# Antibody Fv variants against an archaeal AIG2-like protein

The target is an archaeal gamma-glutamylcyclotransferase AIG2-like domain-containing protein.

Target sequence: MADLVFVYGTLTDDEQVATLLDSYRFISDAVCTGLRRVDGRYPTLVPGESVTGRLLETDEIDRLDRYEGVERGLYHRLPVSLDPPVAATTATTTASVYLAAPNAVGLGSLDRHWPGEGGFADRVDSHLASTTIRPIRENG

Starting Fv, numbered sequentially along each chain: VH: QVQLVQSGAEVKKPGASVKVSCKASGYTFTDYWIHWVRQAPGQGLEWMGYIEPYDDFAKYNEKFRGKATMTSDTSASTAYMELSSLRSDDTAVYYCARSLQPPQYFDYWGQGTTVTVSS VL: DIVMTQSPSTLSASVGDRVTITCKASQDILYALAWYQQKPGKAPKLLISDADTLESGVPSRFSGSGSGTEFTLTISSLQPDDFATYFCQQYYYFRLTFGQGTKLEIK

Predicted starting complex, target first:
């Protein structure tokens, strides 16, 4: 079963993805509204107007999770609404996004970037309810 | 104490192959990638690729695809690199080194294995 | 590939000198830069990660700085043990690349 991922950093580069995955394809460019890119030691997203990236489809999500350090808590993989759905291997209404907590990448405290109460996951969950990824289609 | 111990120096003729080993100790072998880095005489360092021991998954610098084959044996905590169809310009010191998946910098290195290819 | 260019290629200095080695990346690598020390016949030894983080056991006279495309390694008061070749390495892009090296020689 393939997973759909919105990428916004080095994974937007086809040659970089080719050095990590055996099976993948880029579906389209995309815009994520409600988040913006910030750069610390590594890129992450925080609440903001928008960020442009790409939609990546792969059945090797476990390898991406290892690359992003999910098990050791560097990045977290979280679902975000996808509208309209993408006609990939399967129609899906969400895409996964990798996010690092600001302090994990040297960007200061969580409070500076993410409103609300509780830890990173709680604040992100609250914000992602208003976050949408929209595929970009070029005019032919 | 983390340690990477490589197999000894090799002298080979052109056309032969060589298999270098890298035995890890002092840490959980499957938690880290093992990279291979070569250094030709009097030259700098050149990244060749890595093996992910968790599922024996390897990826190569394009320059070394077809030349190098990287494998691992998790029961022996050992990574291997085989060089095929050796040529004189494969003469170098070959290092193994470990990293996390990120960040891919190398906190521990093997002592190096000198491979000399001469007719 | 990301080209890492070190300067100078060779540096002559005396014990007690302050020395600075520069590493330039052909593209923005944020803070993803390591510095290594290599003595003849030995493997490289990690000194600095993340541009400015000193590895455990490395003397405090070593320091790193920079971000983006330009980075420096500084030795504040050179000791006899510091004569070696120094390499930078980027790890922002997966195809890892090293600088060509800077040989630090005794004057």
């Amino acid at each position: 079963m393939a997973d759909l991922v919105f990428v916004y950093g080095t994974l937007t580069d086809d040659e970089q993805v080719a050095t990590l995955l055996d099976s993948y394809r880029f579906i389209s460019d995309a815009v994520c509204t409600g988040l913006r890119r910030v750069d610390g030691r590594y890129p992450t997203l925080v609440p903001g107007e928008s960020v442009t990236g790409r939609l990546l489809e792969t059945d090797e999500i476990d390898r991406l999770d290892r690359y992003e350090g999910v098990e050791r808590g560097l990045y977290h993989r979280l679902p975000v609404s996808l509208d309209p759905p993408v006609a990939a291997t399967t129609a899906t209404t969400t895409a996964s996004v990798y996010l690092a907590a600001p302090n994990a990448v040297g960007l200061g405290s969580l409070d500076r970037h993410w409103p609300g109460e509780g830890g990173f996951a709680d604040r992100v969950d609250s914000h992602l309810a208003s976050t949408t990824i929209r595929p970009i289609r070029e005019n032919g | 104490q983390v340690q990477l111990v490589q197999s000894g120096a090799e002298v080979k003729k052109p056309g032969a192959s060589v298999k270098v080993s890298c035995k890890a100790s002092g840490y959980t072998f499957t938690d880290y990638w093992i990279h291979w880095v070569r250094q030709a005489p009097g030259q700098g360092l050149e990244w060749m690729g890595y093996i992910e021991p968790y599922d024996d998954f390897a990826k190569y610098n394009e320059k070394f695809r077809g030349k190098a084959t990287m494998t691992s044996d998790t029961s022996a905590s050992t990574a291997y690199m085989e060089l095929s169809s050796l040529r004189s310009d494969d003469t170098a010191v070959y290092y193994c080194a470990r990293s996390l998946q990120p960040p891919q910098y190398f906190d521990y290195w093997g002592q190096g294995t000198t491979v000399t290819v001469s007719s | 590939d990301i080209v890492m260019t070190q300067s100078p290629s060779t540096l002559s200095a005396s014990v007690g000198d302050r020395v600075t080695i520069t590493c330039k990346a052909s593209q923005d690598i944020l803070y993803a830069l390591a510095w290594y020390q290599q003595k003849p016949g030995k493997a490289p030894k990690l000194l600095i990660s993340d541009a400015d983080t000193l590895e455990s056991g490395v003397p405090s006279r070593f320091s790193g700085s920079g971000s983006g495309t330009e980075f420096t390694l500084t030795i504040s008061s050179l000791q006899p043990d510091d004569f070696a070749t120094y390499f930078c390495q980027q790890y922002y892009y997966f195809r890892l690349t090293f600088g060509q090296g800077t040989k630090l020689e005794i004057k």

All structures and outcomes here are computed predictions, unverified by measurement.

## Light-chain Leu30 to Tyr

Light-chain Leu30, in CDR-L1, rests against target Asp39, Tyr42 and Pro43. For the Tyr variant, we'd expect binding to be far weaker than that of the starting Fv, which remains the working design. No reliable pose emerges, so crowding by the ring is only a guess.

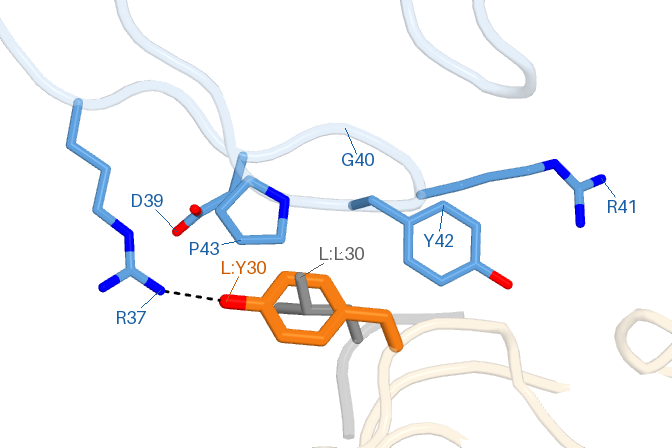
Light-chain Leu30 to Tyr near target Asp39, Tyr42 and Pro43, with the old side chain gray, the new one orange and target residues blue. In every panel, a dashed line is a polar contact in that particular model; the text goes by what most predictions agree on, which may be fewer bonds.

## Light-chain Asp50 to Ser

Light-chain Asp50, in CDR-L2, forms a salt bridge with target Arg41. On this prediction, Ser would make binding much weaker. The complex cannot be modelled with confidence, but losing the negative charge opposite Arg41 is a plausible cause.

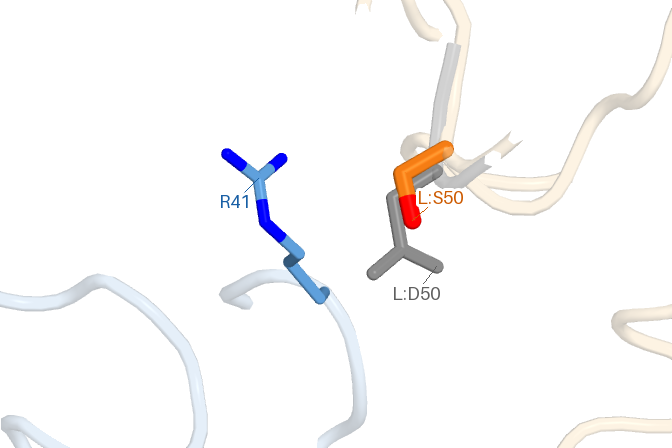
Light-chain Asp50 to Ser, with target Arg41.

## Heavy-chain Gln101 to Thr

Heavy-chain Gln101, in CDR-H3, lies against target Arg66. The Thr mutant looks like an improvement in the model and becomes the working design. Thr101 hydrogen-bonds to the backbone of target Arg66 and touches Tyr67, while its own backbone bonds to target Arg72. The short, branched side chain may seat the loop more closely.

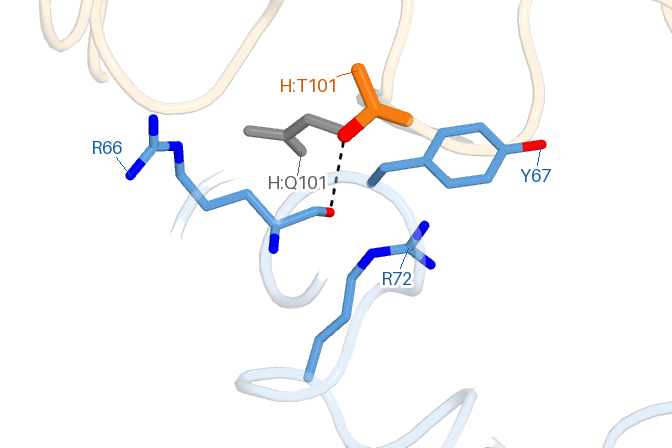
Heavy-chain Gln101 to Thr, with target Arg66, Tyr67 and Arg72.

## Heavy-chain Gln104 to Leu

Heavy-chain Gln104, in CDR-H3, only grazes target Tyr67. Introduce Leu and what you get is an improvement in predicted binding, so the replacement joins Thr101 in the working design.

Leu104 has no lasting target contact, which suggests an indirect effect on loop shape. Target Tyr67 gains packing from heavy-chain Trp33 and a hydrogen bond to its backbone from heavy-chain Thr101, while light-chain Leu30 loses touch with target Tyr42.

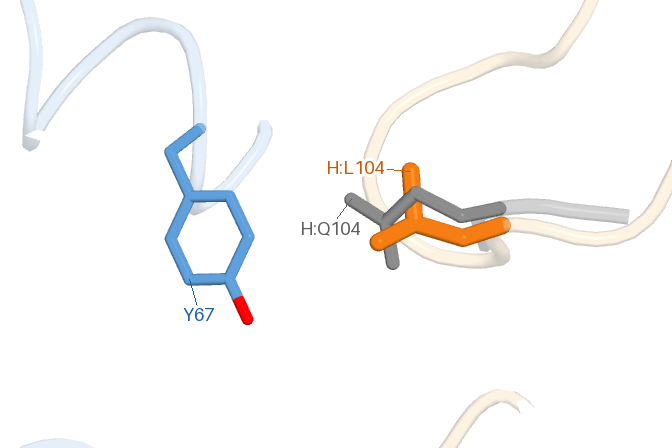
Heavy-chain Gln104 to Leu, with target Tyr67.

## Heavy-chain Trp33 to Tyr

Heavy-chain Trp33, in CDR-H1, now spans target Leu20 and Tyr67. If Tyr is tested, it should come out far behind the working design. Tyr33 merely brushes target Arg66, and CDR-H3 loses contacts with target Glu68 and Arg72. The smaller ring probably cannot cover the same hydrophobic patch.

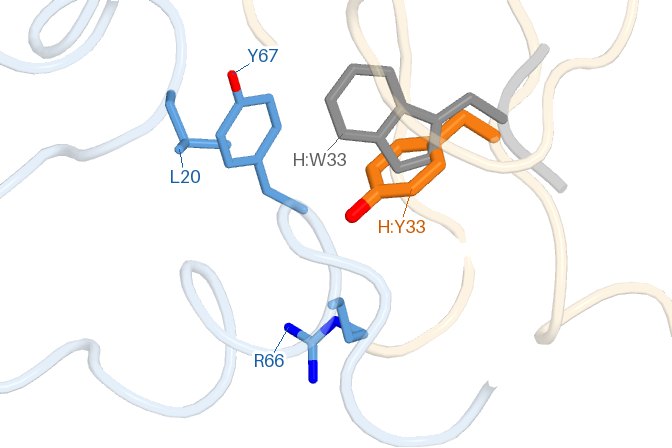
Heavy-chain Trp33 to Tyr, with target Leu20, Arg66 and Tyr67.

## Light-chain Tyr93 to Phe

Light-chain Tyr93, in CDR-L3, leans on target Gln16. After replacement with Phe, the binder is predicted to show a loss in affinity relative to the working design. The ring still meets Gln16, but heavy-chain Trp33 and Thr101 let go of target Tyr67. The local contacts do not explain why the hydroxyl matters.

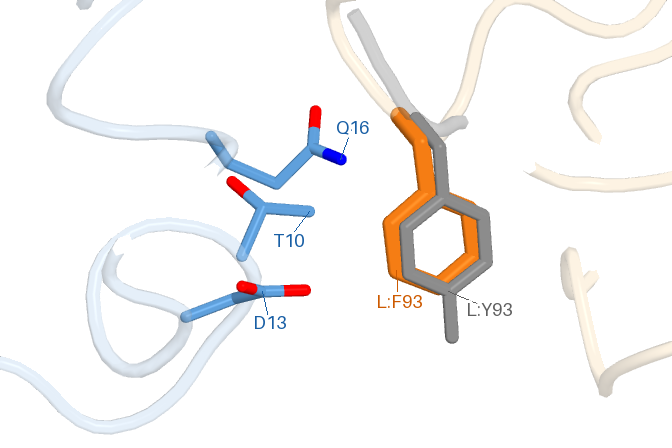
Light-chain Tyr93 to Phe, with target Thr10, Asp13 and Gln16.

## Light-chain Leu30 to Val

In the working design, light-chain Leu30 contacts target Asp39 and Pro43. For the Val variant, we'd expect much weaker binding. Val30 only skims target Asp39 and Gly40, and seems too short to reach Pro43.

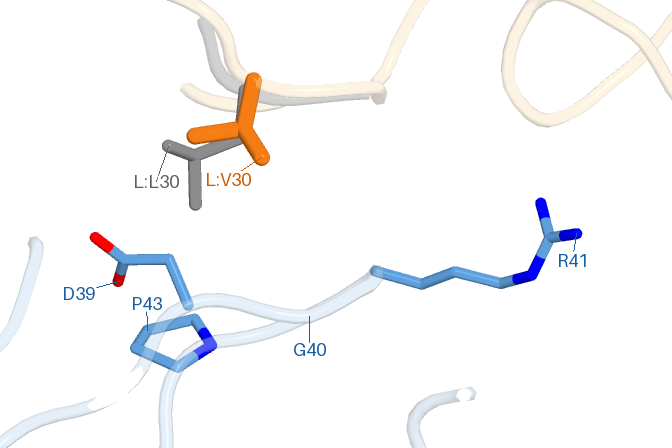
Light-chain Leu30 to Val, with target Asp39, Gly40 and Pro43.

## Light-chain Tyr31 to Phe

Light-chain Tyr31, in CDR-L1, covers target Gly40 and Arg41. On this prediction, Phe would make binding weaker. Both contacts survive, though heavy-chain Thr101 loses its hydrogen bond to target Tyr67. A hydroxyl may suit this polar loop, but no specific bond accounts for the preference.

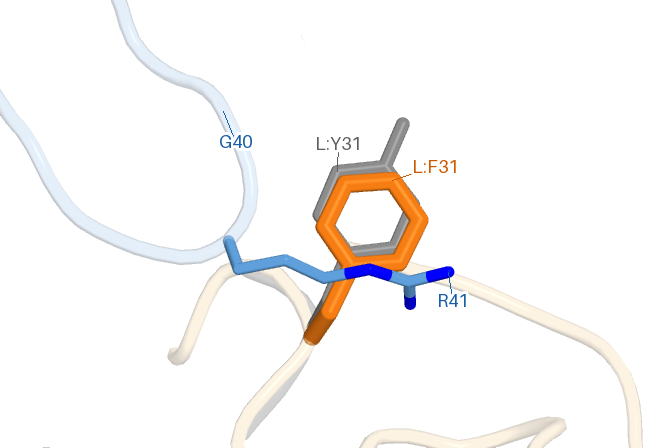
Light-chain Tyr31 to Phe, with target Gly40 and Arg41.

## Heavy-chain Trp33 to Phe

Phe puts a single nonpolar ring where heavy-chain Trp33 meets target Leu20 and Tyr67. In the model, this mutant looks like a large step backward. It has no dependable pose, but together with the Tyr result it suggests that the broad indole is needed.

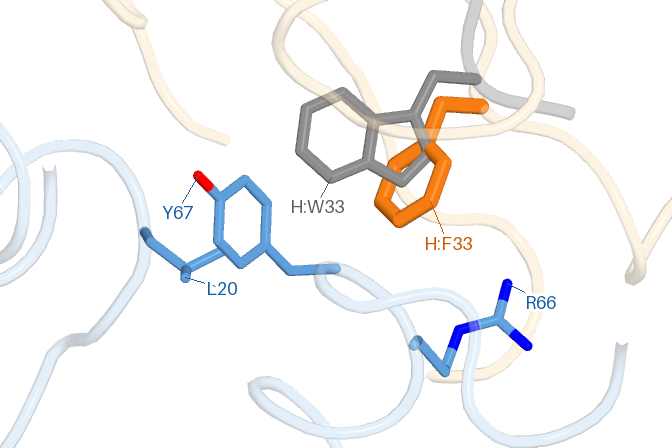
Heavy-chain Trp33 to Phe, with target Leu20, Arg66 and Tyr67.

## Light-chain Leu30 to Arg

Light-chain Leu30 offers a nonpolar surface to target Asp39 and Pro43. Introduce Arg and what you get is a steep decline in predicted binding. Arg30 forms a salt bridge with Asp39, but lies near the positive target Arg37 and leaves Pro43. Repulsion and lost packing, including that of heavy-chain Trp33, probably outweigh the new bridge.

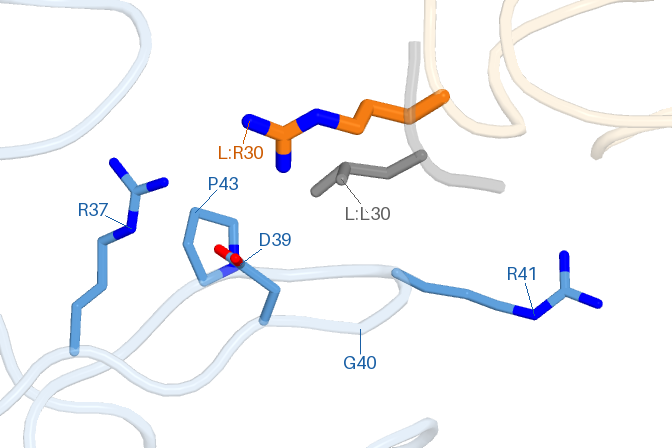
Light-chain Leu30 to Arg, with target Arg37, Asp39 and Pro43.

## Light-chain Leu30 to Tyr, with heavy-chain Thr101 and Leu104

Tyr again replaces light-chain Leu30 beside target Asp39 and Pro43, now with both CDR-H3 replacements present. If tested, this design should come out far behind the working design. Tyr30 keeps Asp39 and hydrogen-bonds to target Arg37, which apparently does not repay the loss of Pro43 or the rearranged heavy-chain contacts around target Tyr67.

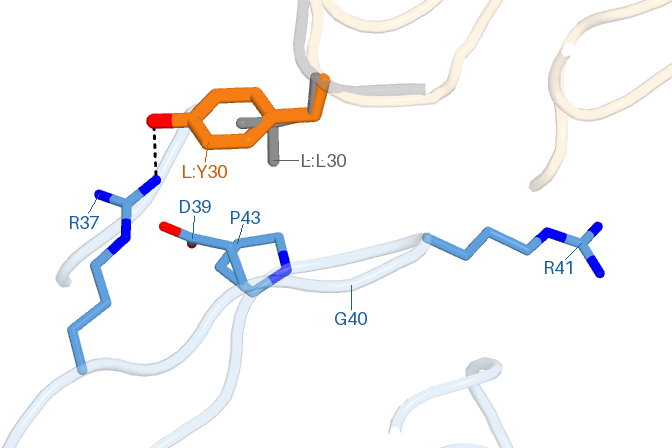
Light-chain Leu30 to Tyr, with target Arg37, Asp39 and Pro43.

## Light-chain Tyr93 to Thr

Thr keeps a hydroxyl but removes the ring of light-chain Tyr93, which sits against target Gln16. After this replacement, the binder is expected to show a large loss in affinity. Thr93 still touches Gln16, and the heavy-chain contacts lost are the same as with Phe. The steeper drop suggests that the ring itself contributes.

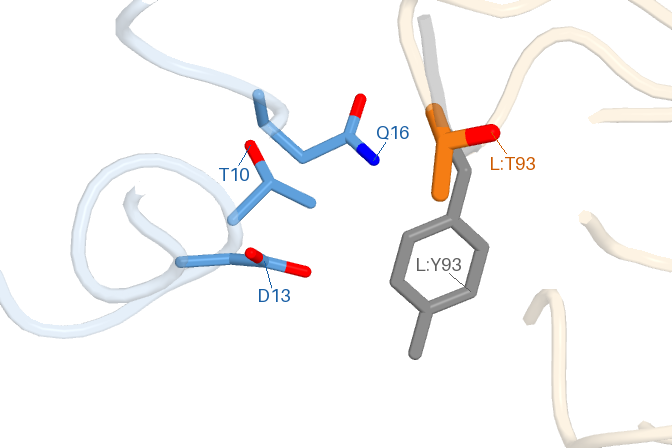
Light-chain Tyr93 to Thr, with target Thr10, Asp13 and Gln16.

## Heavy-chain Tyr54 to Trp

Heavy-chain Tyr54, in CDR-H2, lies against target Arg66. For the Trp variant, we'd expect binding to be weaker than the working design's. Trp54 keeps that contact, but heavy-chain Thr101 loses its hydrogen bonds to target Tyr67 and Arg72. The added bulk may shift the fit nearby.

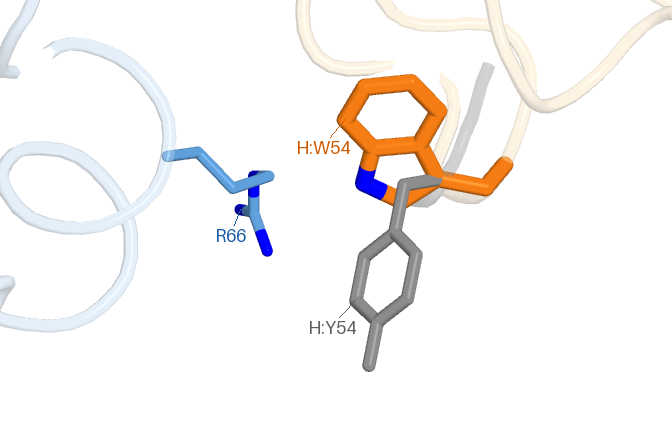
Heavy-chain Tyr54 to Trp, with target Arg66.

## Light-chain Tyr93 to Ser

Ser puts a small polar group where light-chain Tyr93 meets target Gln16. On this prediction, it would make binding far weaker. Ser93 trades packing against Gln16 for a hydrogen bond, apparently a poor substitute for an aromatic surface.

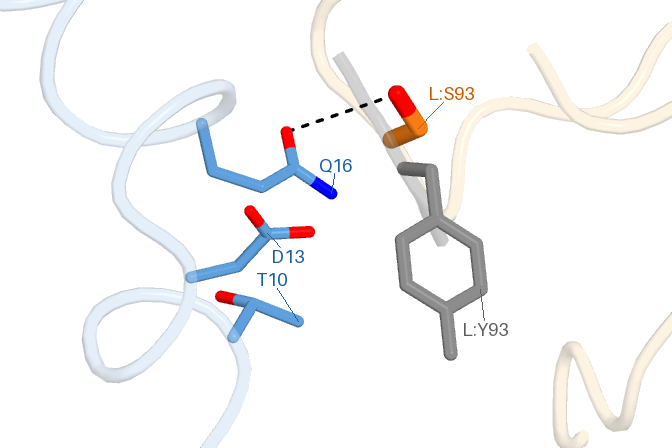
Light-chain Tyr93 to Ser, with target Thr10, Asp13 and Gln16.

## Heavy-chain Leu100 to Tyr

Heavy-chain Leu100, in CDR-H3, rests on target Arg72. The Tyr mutant looks like a step backward in the model. Tyr100 finds no stable partner, and its neighbours Thr101 and Pro102 lose target Tyr67 and Tyr42 respectively. The rigid ring may displace the loop.

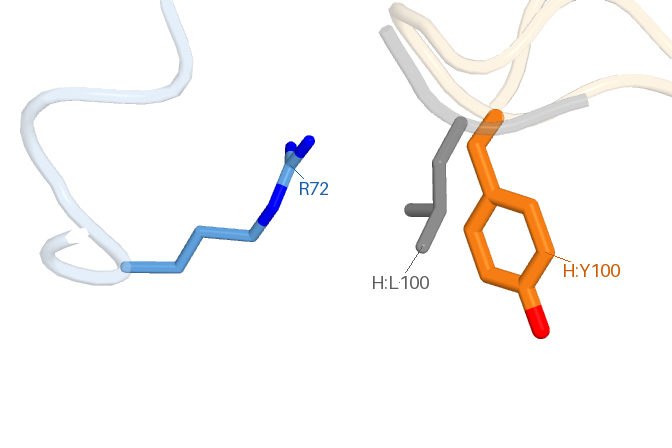
Heavy-chain Leu100 to Tyr, with target Arg72.

## Light-chain Leu30 to Trp

Light-chain Leu30 sits against target Asp39 and Pro43. Introduce Trp and what you get is a sharp decline in computed binding. Trp30 touches only Asp39. Every replacement here that yields a pose loses Pro43, which suggests that Leu's shape matters more than hydrophobicity alone.

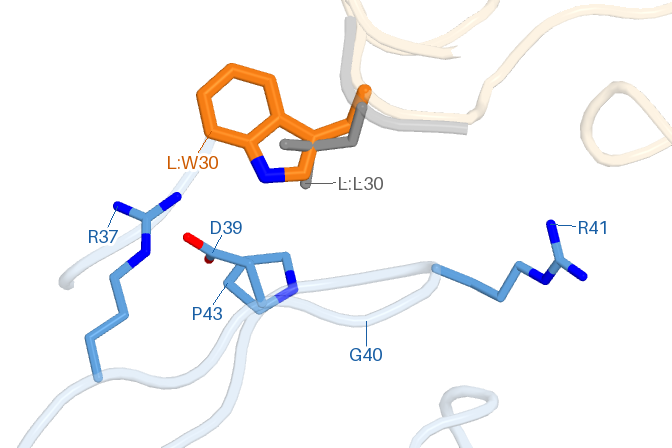
Light-chain Leu30 to Trp, with target Arg37, Asp39 and Pro43.

## Light-chain Arg95 to Pro

Light-chain Arg95, in CDR-L3, forms a salt bridge with target Glu15. After replacement with Pro, the binder is predicted to show a gain in affinity over the working design, and the change is kept. Pro95 gives up the bridge and scarcely reaches Glu15, so the contacts do not explain the gain. Proline restricts the backbone and may hold light-chain Tyr92, Tyr93 and Phe94 in a favorable shape.

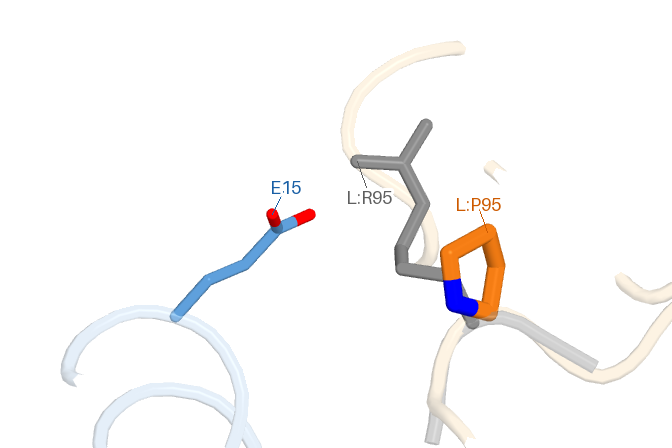
Light-chain Arg95 to Pro, with target Glu15.

## Heavy-chain Gln101 to Thr and Gln104 to Leu, with light-chain Arg95 to Pro

The best design in the series carries these three replacements. It has a confidently modelled interface and is predicted to bind far better than the starting Fv.

Final sequence: VH: QVQLVQSGAEVKKPGASVKVSCKASGYTFTDYWIHWVRQAPGQGLEWMGYIEPYDDFAKYNEKFRGKATMTSDTSASTAYMELSSLRSDDTAVYYCARSLTPPLYFDYWGQGTTVTVSS VL: DIVMTQSPSTLSASVGDRVTITCKASQDILYALAWYQQKPGKAPKLLISDADTLESGVPSRFSGSGSGTEFTLTISSLQPDDFATYFCQQYYYFPLTFGQGTKLEIK

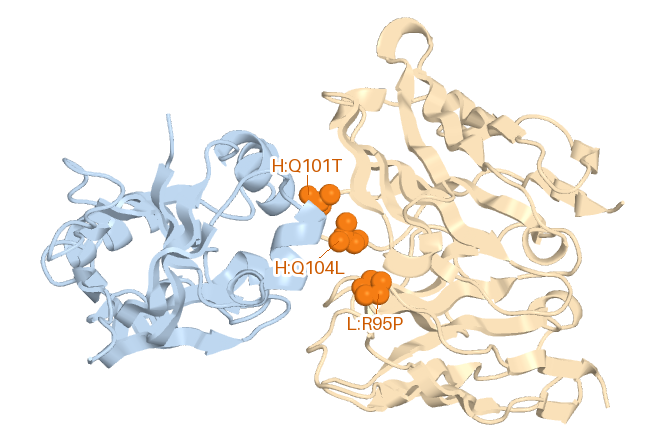
The whole complex, with the target pale blue, the binder pale orange, and heavy-chain Thr101 and Leu104 and light-chain Pro95 as orange spheres.

## What the predictions favor

On the heavy chain, the predictions favor a broad Trp33 across target Leu20 and Tyr67, and Tyr over Trp at position 54. In CDR-H3 they prefer an aliphatic Leu100, a compact, hydrogen-bonding Thr101, and Leu104, which probably acts indirectly.

Other heavy-chain contacts are not varied in this series. The acidic Glu52 and Asp55 pair with target Arg63 and Arg66, and the basic Lys59 with target Asp22. Heavy-chain Phe57 and Pro102 add nonpolar packing.

On the light chain, the predictions favor Leu30 against target Pro43, both ring and hydroxyl at Tyr31 and Tyr93, and Pro95 beside the aromatic residues of CDR-L3. Negative charge near target Arg41 also appears useful, although in the final design light-chain Asp52 makes that salt bridge and Asp50 bonds through its backbone.

The predictions argue against smaller rings at heavy-chain 33, extra bulk at heavy-chain 54 or 100, small polar residues at light-chain 50 or 93, and shorter, aromatic or positively charged residues at light-chain 30. At light-chain 30 and 93, a new hydrogen bond or salt bridge does not appear to make up for lost packing.